# Substitutions in an antibody Fv directed at the Fe65 homolog PID domain

The target was the PID domain of the *Caenorhabditis elegans* Fe65 homolog.

Target sequence: VRFAVRSLGWTDISEDELTAEKSSRAVNRAIVDLTTRSDIDSIPKWGDGRELIMELDDNELALLDPDSMNVIHSERIQAIRVWGVGRDNGRDFAYVSRDRGTRRFMCHVFRCDTSAKTIANTLRDIC

Starting Fv, numbered sequentially along each chain: VH: EVQLVQSGAEVKKPGASVKVSCKASGYTFTSYYMHWVRQAPGQGLEWIGYINFYLGYITYARKFQGRVTMTADTSTSTVYMELSSLRSEDTAVYYCARSNRVDSNELAYWGQGTLVTVSS VL: DVQVTQSPSSLSASVGDRVTITCRSSQSLLIYDGENWLSWYLHKPGKAPQLLIYEASNRASGVPDRFSGSGSGTDFTLTISSLQPEDFATYYCQQDYDGPFTFGQGTKVEIK

Modelled complex:
Amino acid sequence: VRFAVRSLGWTDISEDELTAEKSSRAVNRAIVDLTTRSDIDSIPKWGDGRELIMELDDNELALLDPDSMNVIHSERIQAIRVWGVGRDNGRDFAYVSRDRGTRRFMCHVFRCDTSAKTIANTLRDIC
Amino acid sequence: EVQLVQSGAEVKKPGASVKVSCKASGYTFTSYYMHWVRQAPGQGLEWIGYINFYLGYITYARKFQGRVTMTADTSTSTVYMELSSLRSEDTAVYYCARSNRVDSNELAYWGQGTLVTVSS
Amino acid sequence: DVQVTQSPSSLSASVGDRVTITCRSSQSLLIYDGENWLSWYLHKPGKAPQLLIYEASNRASGVPDRFSGSGSGTDFTLTISSLQPEDFATYYCQQDYDGPFTFGQGTKVEIK
């Protein structure tokens, strides 16, 4: 299943905020932070508001470049620690996974062309 | 066809710096992570660091922290590794290597290697 | 940092022999979806290293089926079922579970 999204970037989340009691607030804080900021980068990255295709299947979440259809990033769905939909904007979607290079939890935020609830439901059904 | 072509061999004196280049072709440059690995004479493979182009960060092995700098030029599809304060034990063949798959770190594609010799 | 240690450091073998090399990790490389993030490489003098096995047991493209990887958690094995003349080389394991992505010390396979 494929969704048109815009990547709004990523931010760190402390592991102690990823509990059942705290994670919804922490994810929504990340969504607010990234949906209201301007961003500047010194190294090329795919988090600057660029249009992407998010592809979900039974095992993977993949981000594709819509021009070339090349995969630029993928996550195993079992690696996703939590996900959520923005409280203030139902088109905002985020997921949290652990980055192996830095060993930090990263919250990746997207603005969807349609309701982000559809993405969240698809993930729930896979899981 | 994926190719990684490295700059030529270098001879340096102790205390100097060296900058090795690695020009990539045959794939989307920013879709895969680029690593640097070396092998000193009579020694095994040693991981130096990598560039994560998706999240836009660089990680170095602790041994090289403070002496190595990696950079990239997306307009020429080229990565660079600069090693400073060279010592004789830095004599080695230096390889750039690309990950096998998107968002993976096993190394399927390797440059031809660049011999760096550090001698007085 | 995660460390990986190979055994033996070297071995001598004849063409046709079955060769087994082990790699032990300082911590488990098994991830929650059942895969192990360990790779095996072949390296000959004057050539770049070659990826043989990734995720502990998957052969890389173009690698002959005499090469196989097995193991899980902390203990891993590379097996060459029938050694060929071109297989005399040094073999390395590497963990890509957490950065820095460390290599083993190597195992040199020499002709007897």

All structures and outcomes described here were predicted computationally, and none was measured in the laboratory.

## Heavy-chain D103H

The heavy-chain D103H candidate ranked as poorly as the starting design, which remained the parent. The substitution removed a negative charge from CDR-H3, but neither antibody could be placed reliably on the target, so their contacts could not be compared.

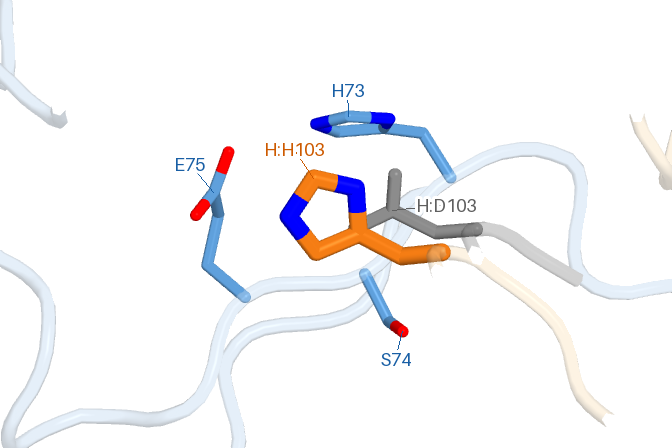
Heavy-chain D103H is shown with target His73, Ser74 and Glu75, with the old side chain gray, the new one orange and target residues blue. These views use one predicted model apiece and draw its polar contacts as dashes; the text counts only contacts that most of the models share.

## Heavy-chain Y54F

Heavy-chain Y54F left the ranking equally poor and was not kept. The binding mode was uncertain with or without this CDR-H2 hydroxyl.

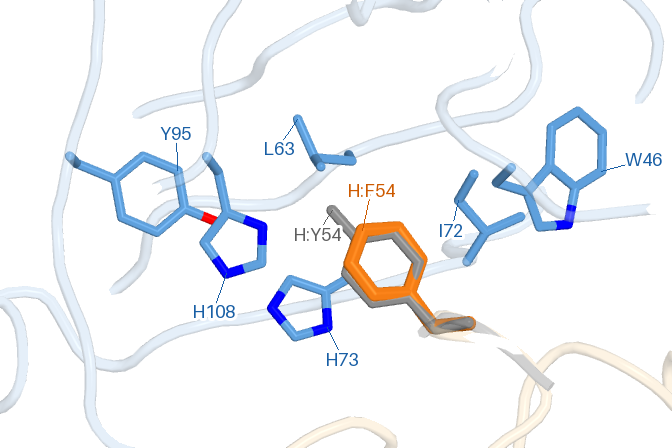
Heavy-chain Y54F is shown with target residues including Trp46, Leu63 and His73.

## Light-chain D98Y

Light-chain D98Y ranked no better than the parent and was also dropped. Exchanging an acid for an aromatic ring in CDR-L3 still gave no dependable model of the complex.

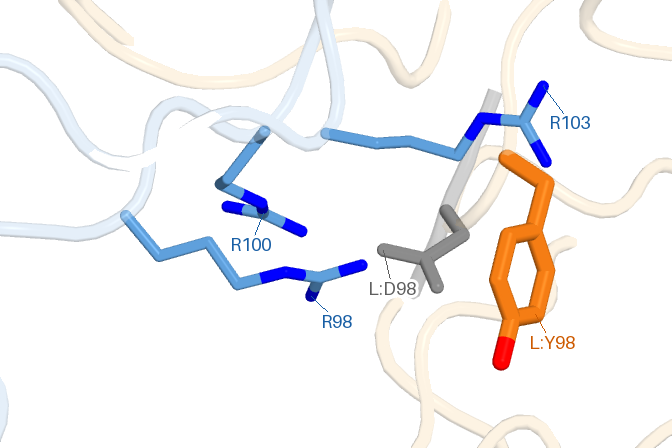
Light-chain D98Y appears with target Arg98, Arg100 and Arg103.

## Light-chain W37Y/G99V

With light-chain W37Y/G99V, predicted binding was far stronger, and this candidate became the parent. The complex now had a defined interface. In CDR-L1, Tyr37 lay against target Arg100. In CDR-L3, Val99 rested on target Gly101, while its main chain hydrogen-bonded to target Arg103 and the backbone of target Arg100.

The smaller ring may have accommodated the arginine better, and valine may have restrained a loop that glycine left flexible. Neither substitution was tried alone, so their contributions could not be separated.

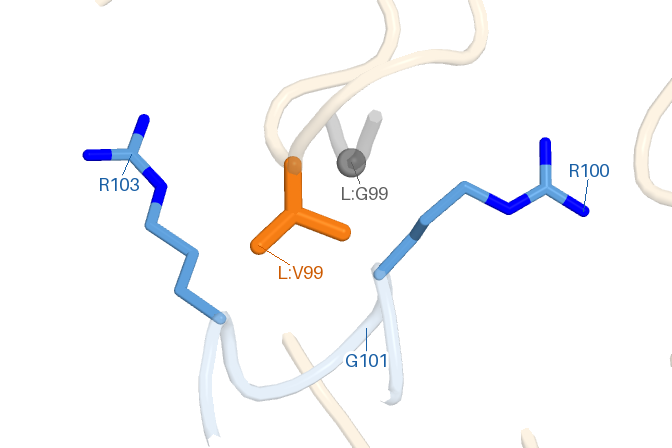
Light-chain G99V is shown with target Arg100, Gly101 and Arg103.

## Heavy-chain V102W

Heavy-chain V102W was predicted to be severely damaging and was rejected. Val102 in CDR-H3 had fitted against target Val71 and His73, whereas the tryptophan candidate had no reliable placement. The bulky indole probably exceeded the space available.

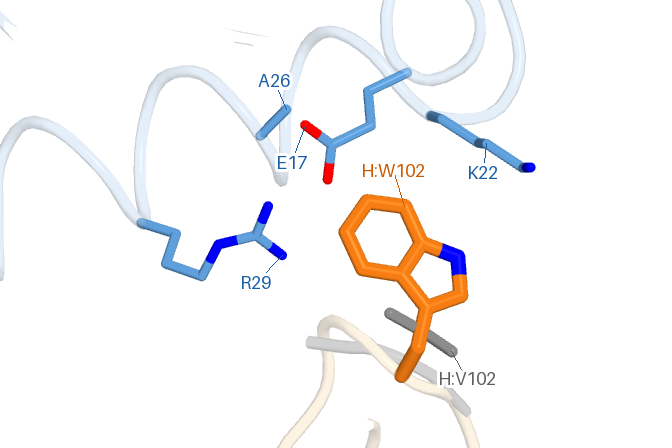
Heavy-chain V102W is shown with target Glu17, Lys22, Ala26 and Arg29, with the parent superimposed on the candidate's pose.

## Heavy-chain D103N

Heavy-chain D103N was expected to enhance affinity greatly and was carried forward. In CDR-H3, Asp103 had simply rested against His73 and Ser74 on a target strand. Asn103 kept the His73 contact and hydrogen-bonded to target Glu75 and the Ser74 backbone.

Asparagine is about the size of aspartate but is neutral and can donate hydrogen bonds. It plausibly matched the strand's acceptors while relieving repulsion from the target glutamate.

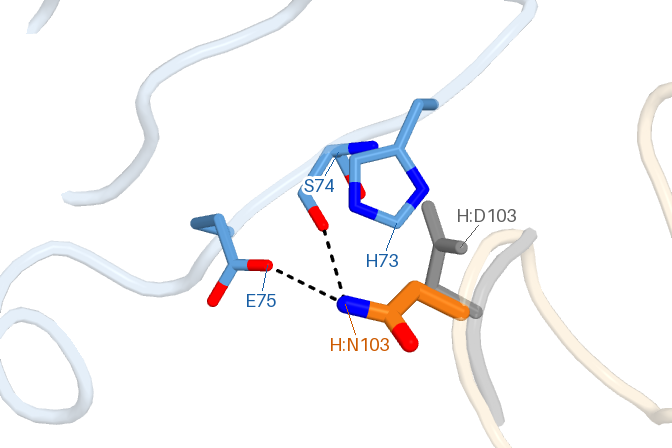
Heavy-chain D103N appears with target His73, Ser74 and Glu75.

## Light-chain Y32F/Y37E

The light-chain Y32F/Y37E candidate ranked worse, so both CDR-L1 tyrosines stayed. Tyr32 had hydrogen-bonded to the backbones of target Ala79 and Arg98, and had lain against those residues, Arg81 and Phe105. Phe32 lacked these bonds and touched only target Gln78, Ala79 and Arg81. Glu37 gained a salt bridge to target Arg100, although the light-chain Asp96 backbone lost its bond to that arginine.

Loss of the Tyr32 hydroxyl may have outweighed the new charge pair, but either substitution could have contributed.

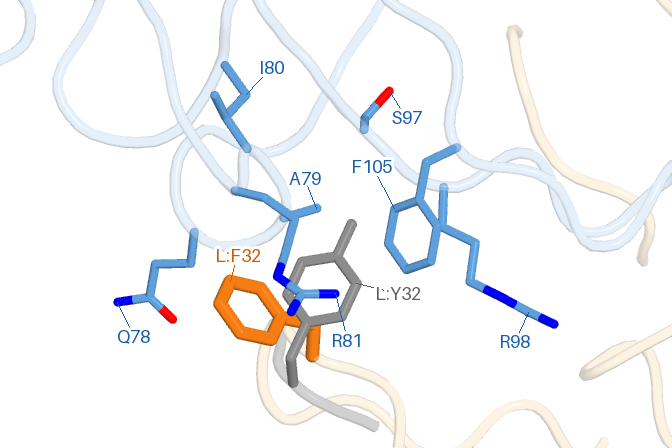
Light-chain Y32F is shown with target residues including Ala79, Arg81, Arg98 and Phe105.

## Heavy-chain S104L

Predicted binding was much weaker with heavy-chain S104L, which was discarded. Ser104 had only grazed target Arg100, yet leucine left the binding mode unresolved. That slight contact did not explain the loss; a small polar residue may be needed to maintain the shape of CDR-H3.

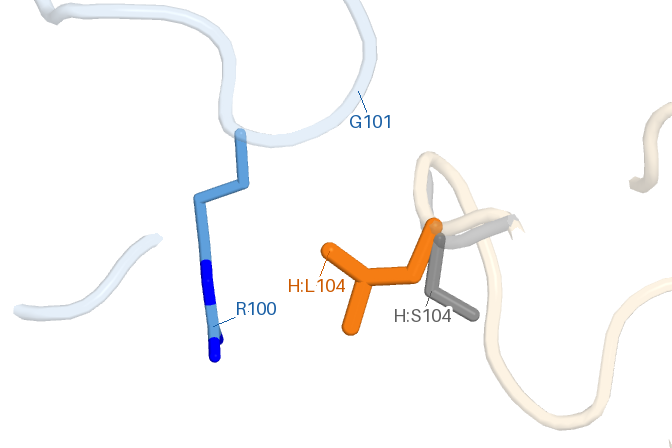
Heavy-chain S104L is shown with target Arg100 and Gly101, with the parent superimposed on the candidate's pose.

## Heavy-chain T28H/light-chain D98Y

Heavy-chain T28H/light-chain D98Y was predicted to be harmful and was not adopted. In CDR-H1, His28 still touched target Asn70 but lacked the hydrogen bond that threonine had made. In CDR-L3, Tyr98 remained against target Arg103 but gave up the aspartate's salt bridge to target Arg98.

Each substitution thus removed a polar interaction. Contacts around target Gly101 also rearranged, and the decline could not be assigned to either change alone.

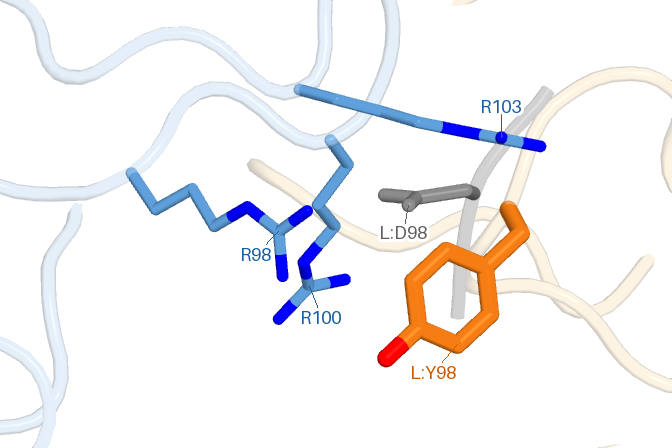
Light-chain D98Y is drawn with target Arg98, Arg100 and Arg103.

## Heavy-chain Y54V

Heavy-chain Y54V ranked far worse, leaving the parent unchanged. Tyr54 in CDR-H2 had nestled among target Trp10, Trp46, Leu63 and His73, and with valine the complex could no longer be modelled confidently. A short, branched side chain probably could not span this broad, largely aromatic patch.

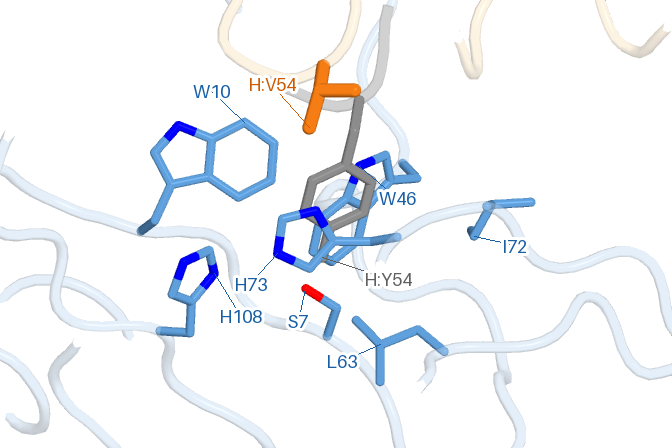
Heavy-chain Y54V appears with target residues including Trp10, Trp46, Leu63 and His73.

## Heavy-chain T59N

Heavy-chain T59N was expected to reduce affinity sharply and was rejected. Thr59 in CDR-H2 had hydrogen-bonded to the backbone of target Gly101, whereas Asn59 merely brushed target Thr102. Target Asp99 also lost its contacts with heavy-chain Tyr57 and bonded to heavy-chain Tyr33 instead. The longer amide may have disturbed how CDR-H2 sat against this target loop.

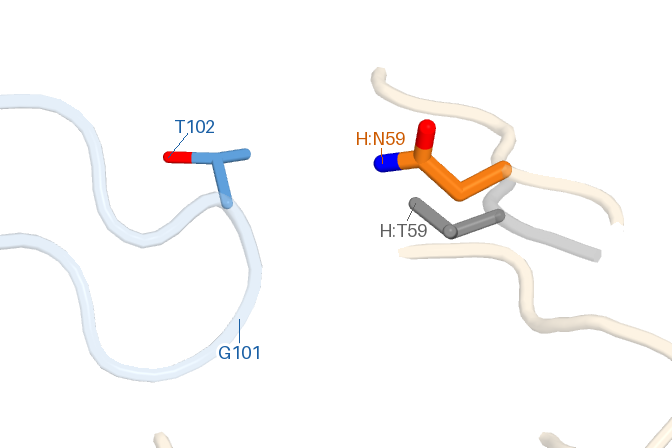
Heavy-chain T59N is shown with target Gly101 and Thr102.

## Heavy-chain N103T

Heavy-chain N103T weakened predicted binding, so asparagine was retained. Threonine hydrogen-bonded to target His73 and the Ser74 backbone but lacked the bond to Glu75. Heavy-chain Tyr54 also lost contact with target Trp10 and Trp46. The shorter, branched residue may have satisfied the strand at the expense of the fit elsewhere.

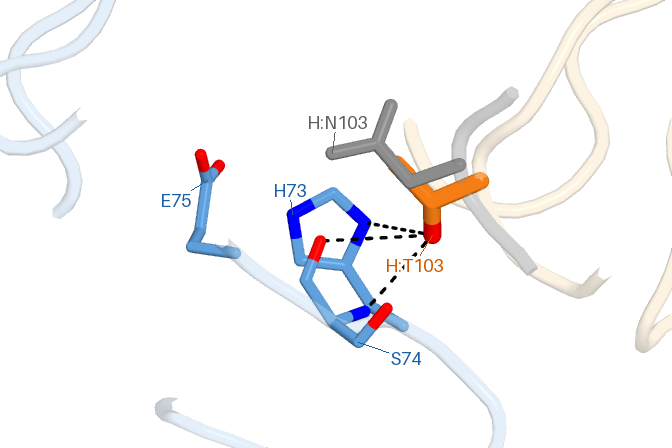
Heavy-chain N103T is drawn with target His73, Ser74 and Glu75.

## Light-chain Y32M

Light-chain Y32M was predicted to be highly damaging and was dropped. Methionine touched only target Ala79, losing the tyrosine's hydrogen bonds to the target backbone and its contacts with target Arg81, Arg98 and Phe105. A flexible thioether apparently could not replace a flat ring anchored by a hydroxyl.

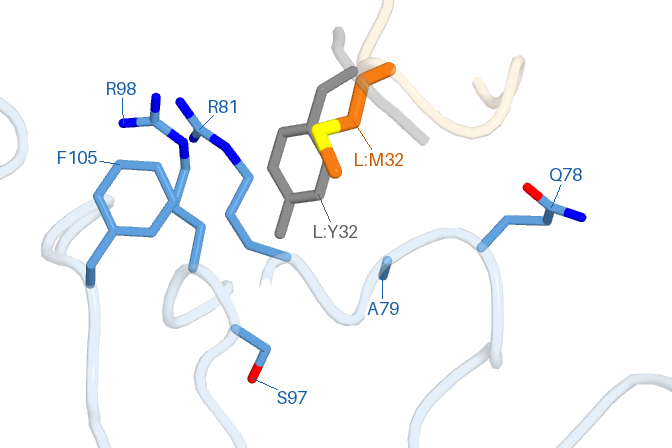
Light-chain Y32M appears with target residues including Ala79, Arg81, Arg98 and Phe105.

## Heavy-chain N103Y

The heavy-chain N103Y candidate ranked much worse and was not kept. Tyrosine still touched target Ser74, and it hydrogen-bonded to target Glu60 and, through its main chain, to target Arg100. However, the asparagine's bonds to the target strand disappeared, as did the bond between heavy-chain Ser31 and the target Val71 backbone. The ring was probably too large to preserve that close approach.

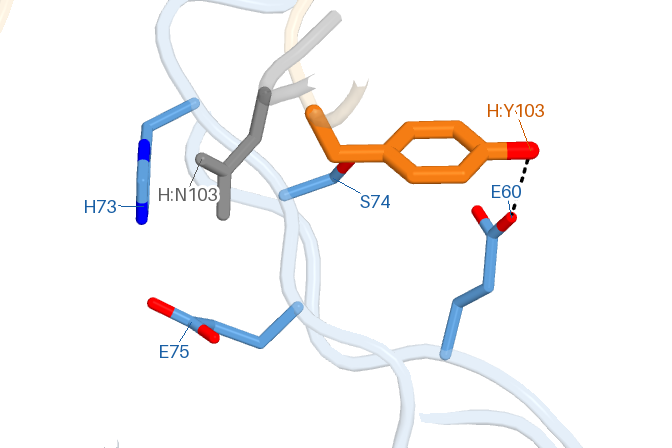
Heavy-chain N103Y is shown with target Glu60, His73, Ser74 and Glu75.

## Heavy-chain Y54F in the Asn103 parent

In this parent, heavy-chain Y54F made predicted binding far weaker and was rejected. Tyr54 had contacted target Trp10, Trp46, Leu63 and His73, while the phenylalanine candidate could not be positioned reliably. The hydroxyl had no modelled hydrogen bond to the target, so the contacts did not explain the result.

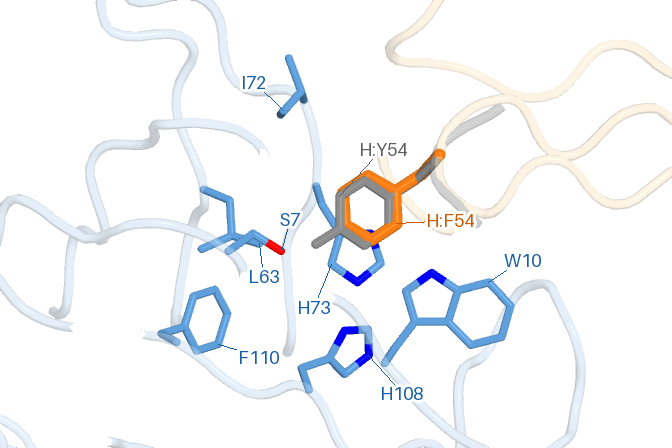
Heavy-chain Y54F is drawn with target residues including Trp10, Leu63 and His73.

## Light-chain I31D

Light-chain I31D was predicted to be advantageous and gave the next parent. Ile31 in CDR-L1 had made no consistent target contact, whereas Asp31 formed salt bridges with target Arg98 and Arg103. A carboxylate probably suited this basic surface better than a hydrocarbon did.

Nearby, light-chain Tyr37 gained a hydrogen bond to target Arg100, and the light-chain Tyr97 backbone gained one to target Arg103. Heavy-chain Thr59 lost its bond to target Gly101, suggesting that this bond alone did not account for the T59N result.

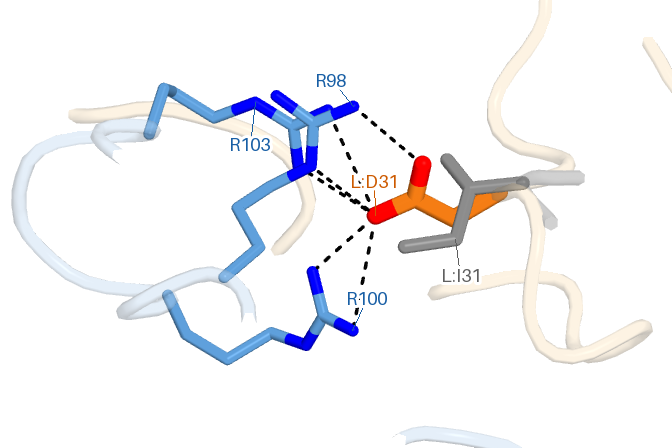
Light-chain I31D is shown with target Arg98, Arg100 and Arg103.

## Light-chain D98Y in the Asp31 parent

Light-chain D98Y was predicted to be tolerated, ranking about level with the parent, and was not adopted. Asp98 had touched target Arg103 but no longer formed a salt bridge. Tyr98 made only glancing contact with target Arg98, and the antibody shifted on the target. With light-chain Asp31 pairing with those arginines in the parent, the acid in CDR-L3 may have been dispensable.

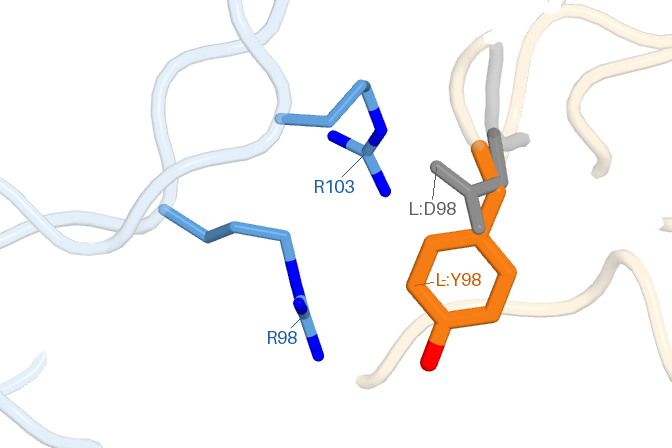
Light-chain D98Y appears with target Arg98 and Arg103.

## Heavy-chain Y54F in the light-chain Asp31 parent

Here heavy-chain Y54F was predicted to be harmless but offered no clear gain, so tyrosine stayed. Phe54 kept contact with target Trp46, Leu63, Ile72 and His73, exchanged Trp10 for His108, and added a main-chain hydrogen bond to Trp46. The ring alone seemed sufficient, perhaps because light-chain Asp31 helped hold the complex in place.

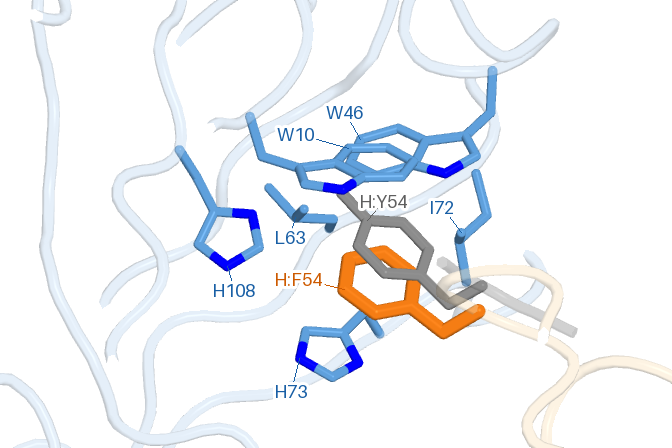
Heavy-chain Y54F is shown with target Trp10, Trp46, Leu63, Ile72, His73 and His108.

## Heavy-chain N105D

Predicted binding was essentially unchanged by heavy-chain N105D, and the parent was retained. Asn105 in CDR-H3 had scarcely reached target Arg100, whereas Asp105 formed a salt bridge with it. Light-chain Tyr37 lost its hydrogen bond to the same arginine, so one interaction may simply have replaced another.

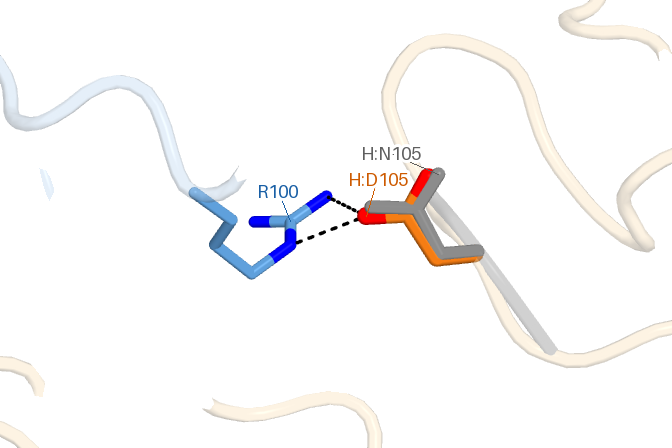
Heavy-chain N105D is drawn with target Arg100.

## Heavy-chain D103N with light-chain I31D/W37Y/G99V

The best design combined heavy-chain D103N with light-chain I31D/W37Y/G99V. It ranked far better than the starting Fv, and its interface was modelled with confidence.

Final sequence: VH: EVQLVQSGAEVKKPGASVKVSCKASGYTFTSYYMHWVRQAPGQGLEWIGYINFYLGYITYARKFQGRVTMTADTSTSTVYMELSSLRSEDTAVYYCARSNRVNSNELAYWGQGTLVTVSS VL: DVQVTQSPSSLSASVGDRVTITCRSSQSLLDYDGENYLSWYLHKPGKAPQLLIYEASNRASGVPDRFSGSGSGTDFTLTISSLQPEDFATYYCQQDYDVPFTFGQGTKVEIK

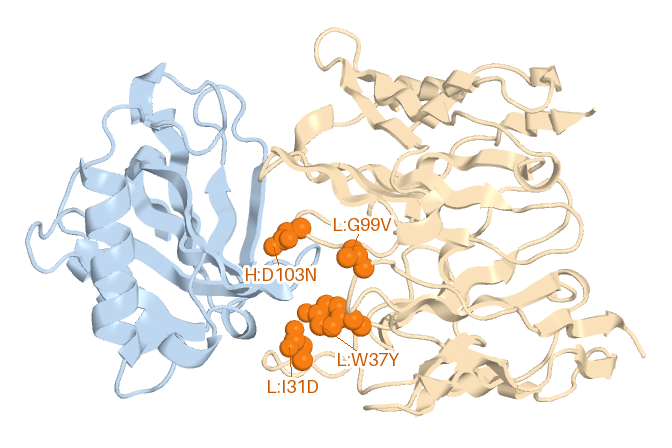
The final complex is shown with the target pale blue, the antibody pale orange and the side chains that differ from the start as orange spheres.

## What the predictions favored

Against the target's arginine-rich surface, the predictions favored light-chain acids and tyrosines. Asp31 paired with target Arg98 and Arg103, Asp33 with target Arg76 and Arg100, and Glu55 with target Arg76, although only position 31 among these was varied. Light-chain Tyr32 supplied both a ring and hydrogen bonds to the target backbone. Light-chain Tyr37 and Val99, favored as a pair, met target Arg100 and Gly101.

In the heavy chain, the predictions favored an aromatic residue at position 54 for the patch around target Trp46 and Leu63, with tyrosine more dependable across parents than phenylalanine. Along target residues 71 to 75, they favored a compact hydrophobic Val102 and a neutral, hydrogen-bonding Asn103 in CDR-H3.

They disfavored bulky residues at heavy-chain positions 102 to 104, threonine in place of heavy-chain Asn103, asparagine in place of heavy-chain Thr59, and loss of the ring at heavy-chain 54 or light-chain 32. An added acid was predicted to help where it engaged arginines from a previously unused position, but brought no gain in candidates that also lost another hydrogen bond to the same arginine.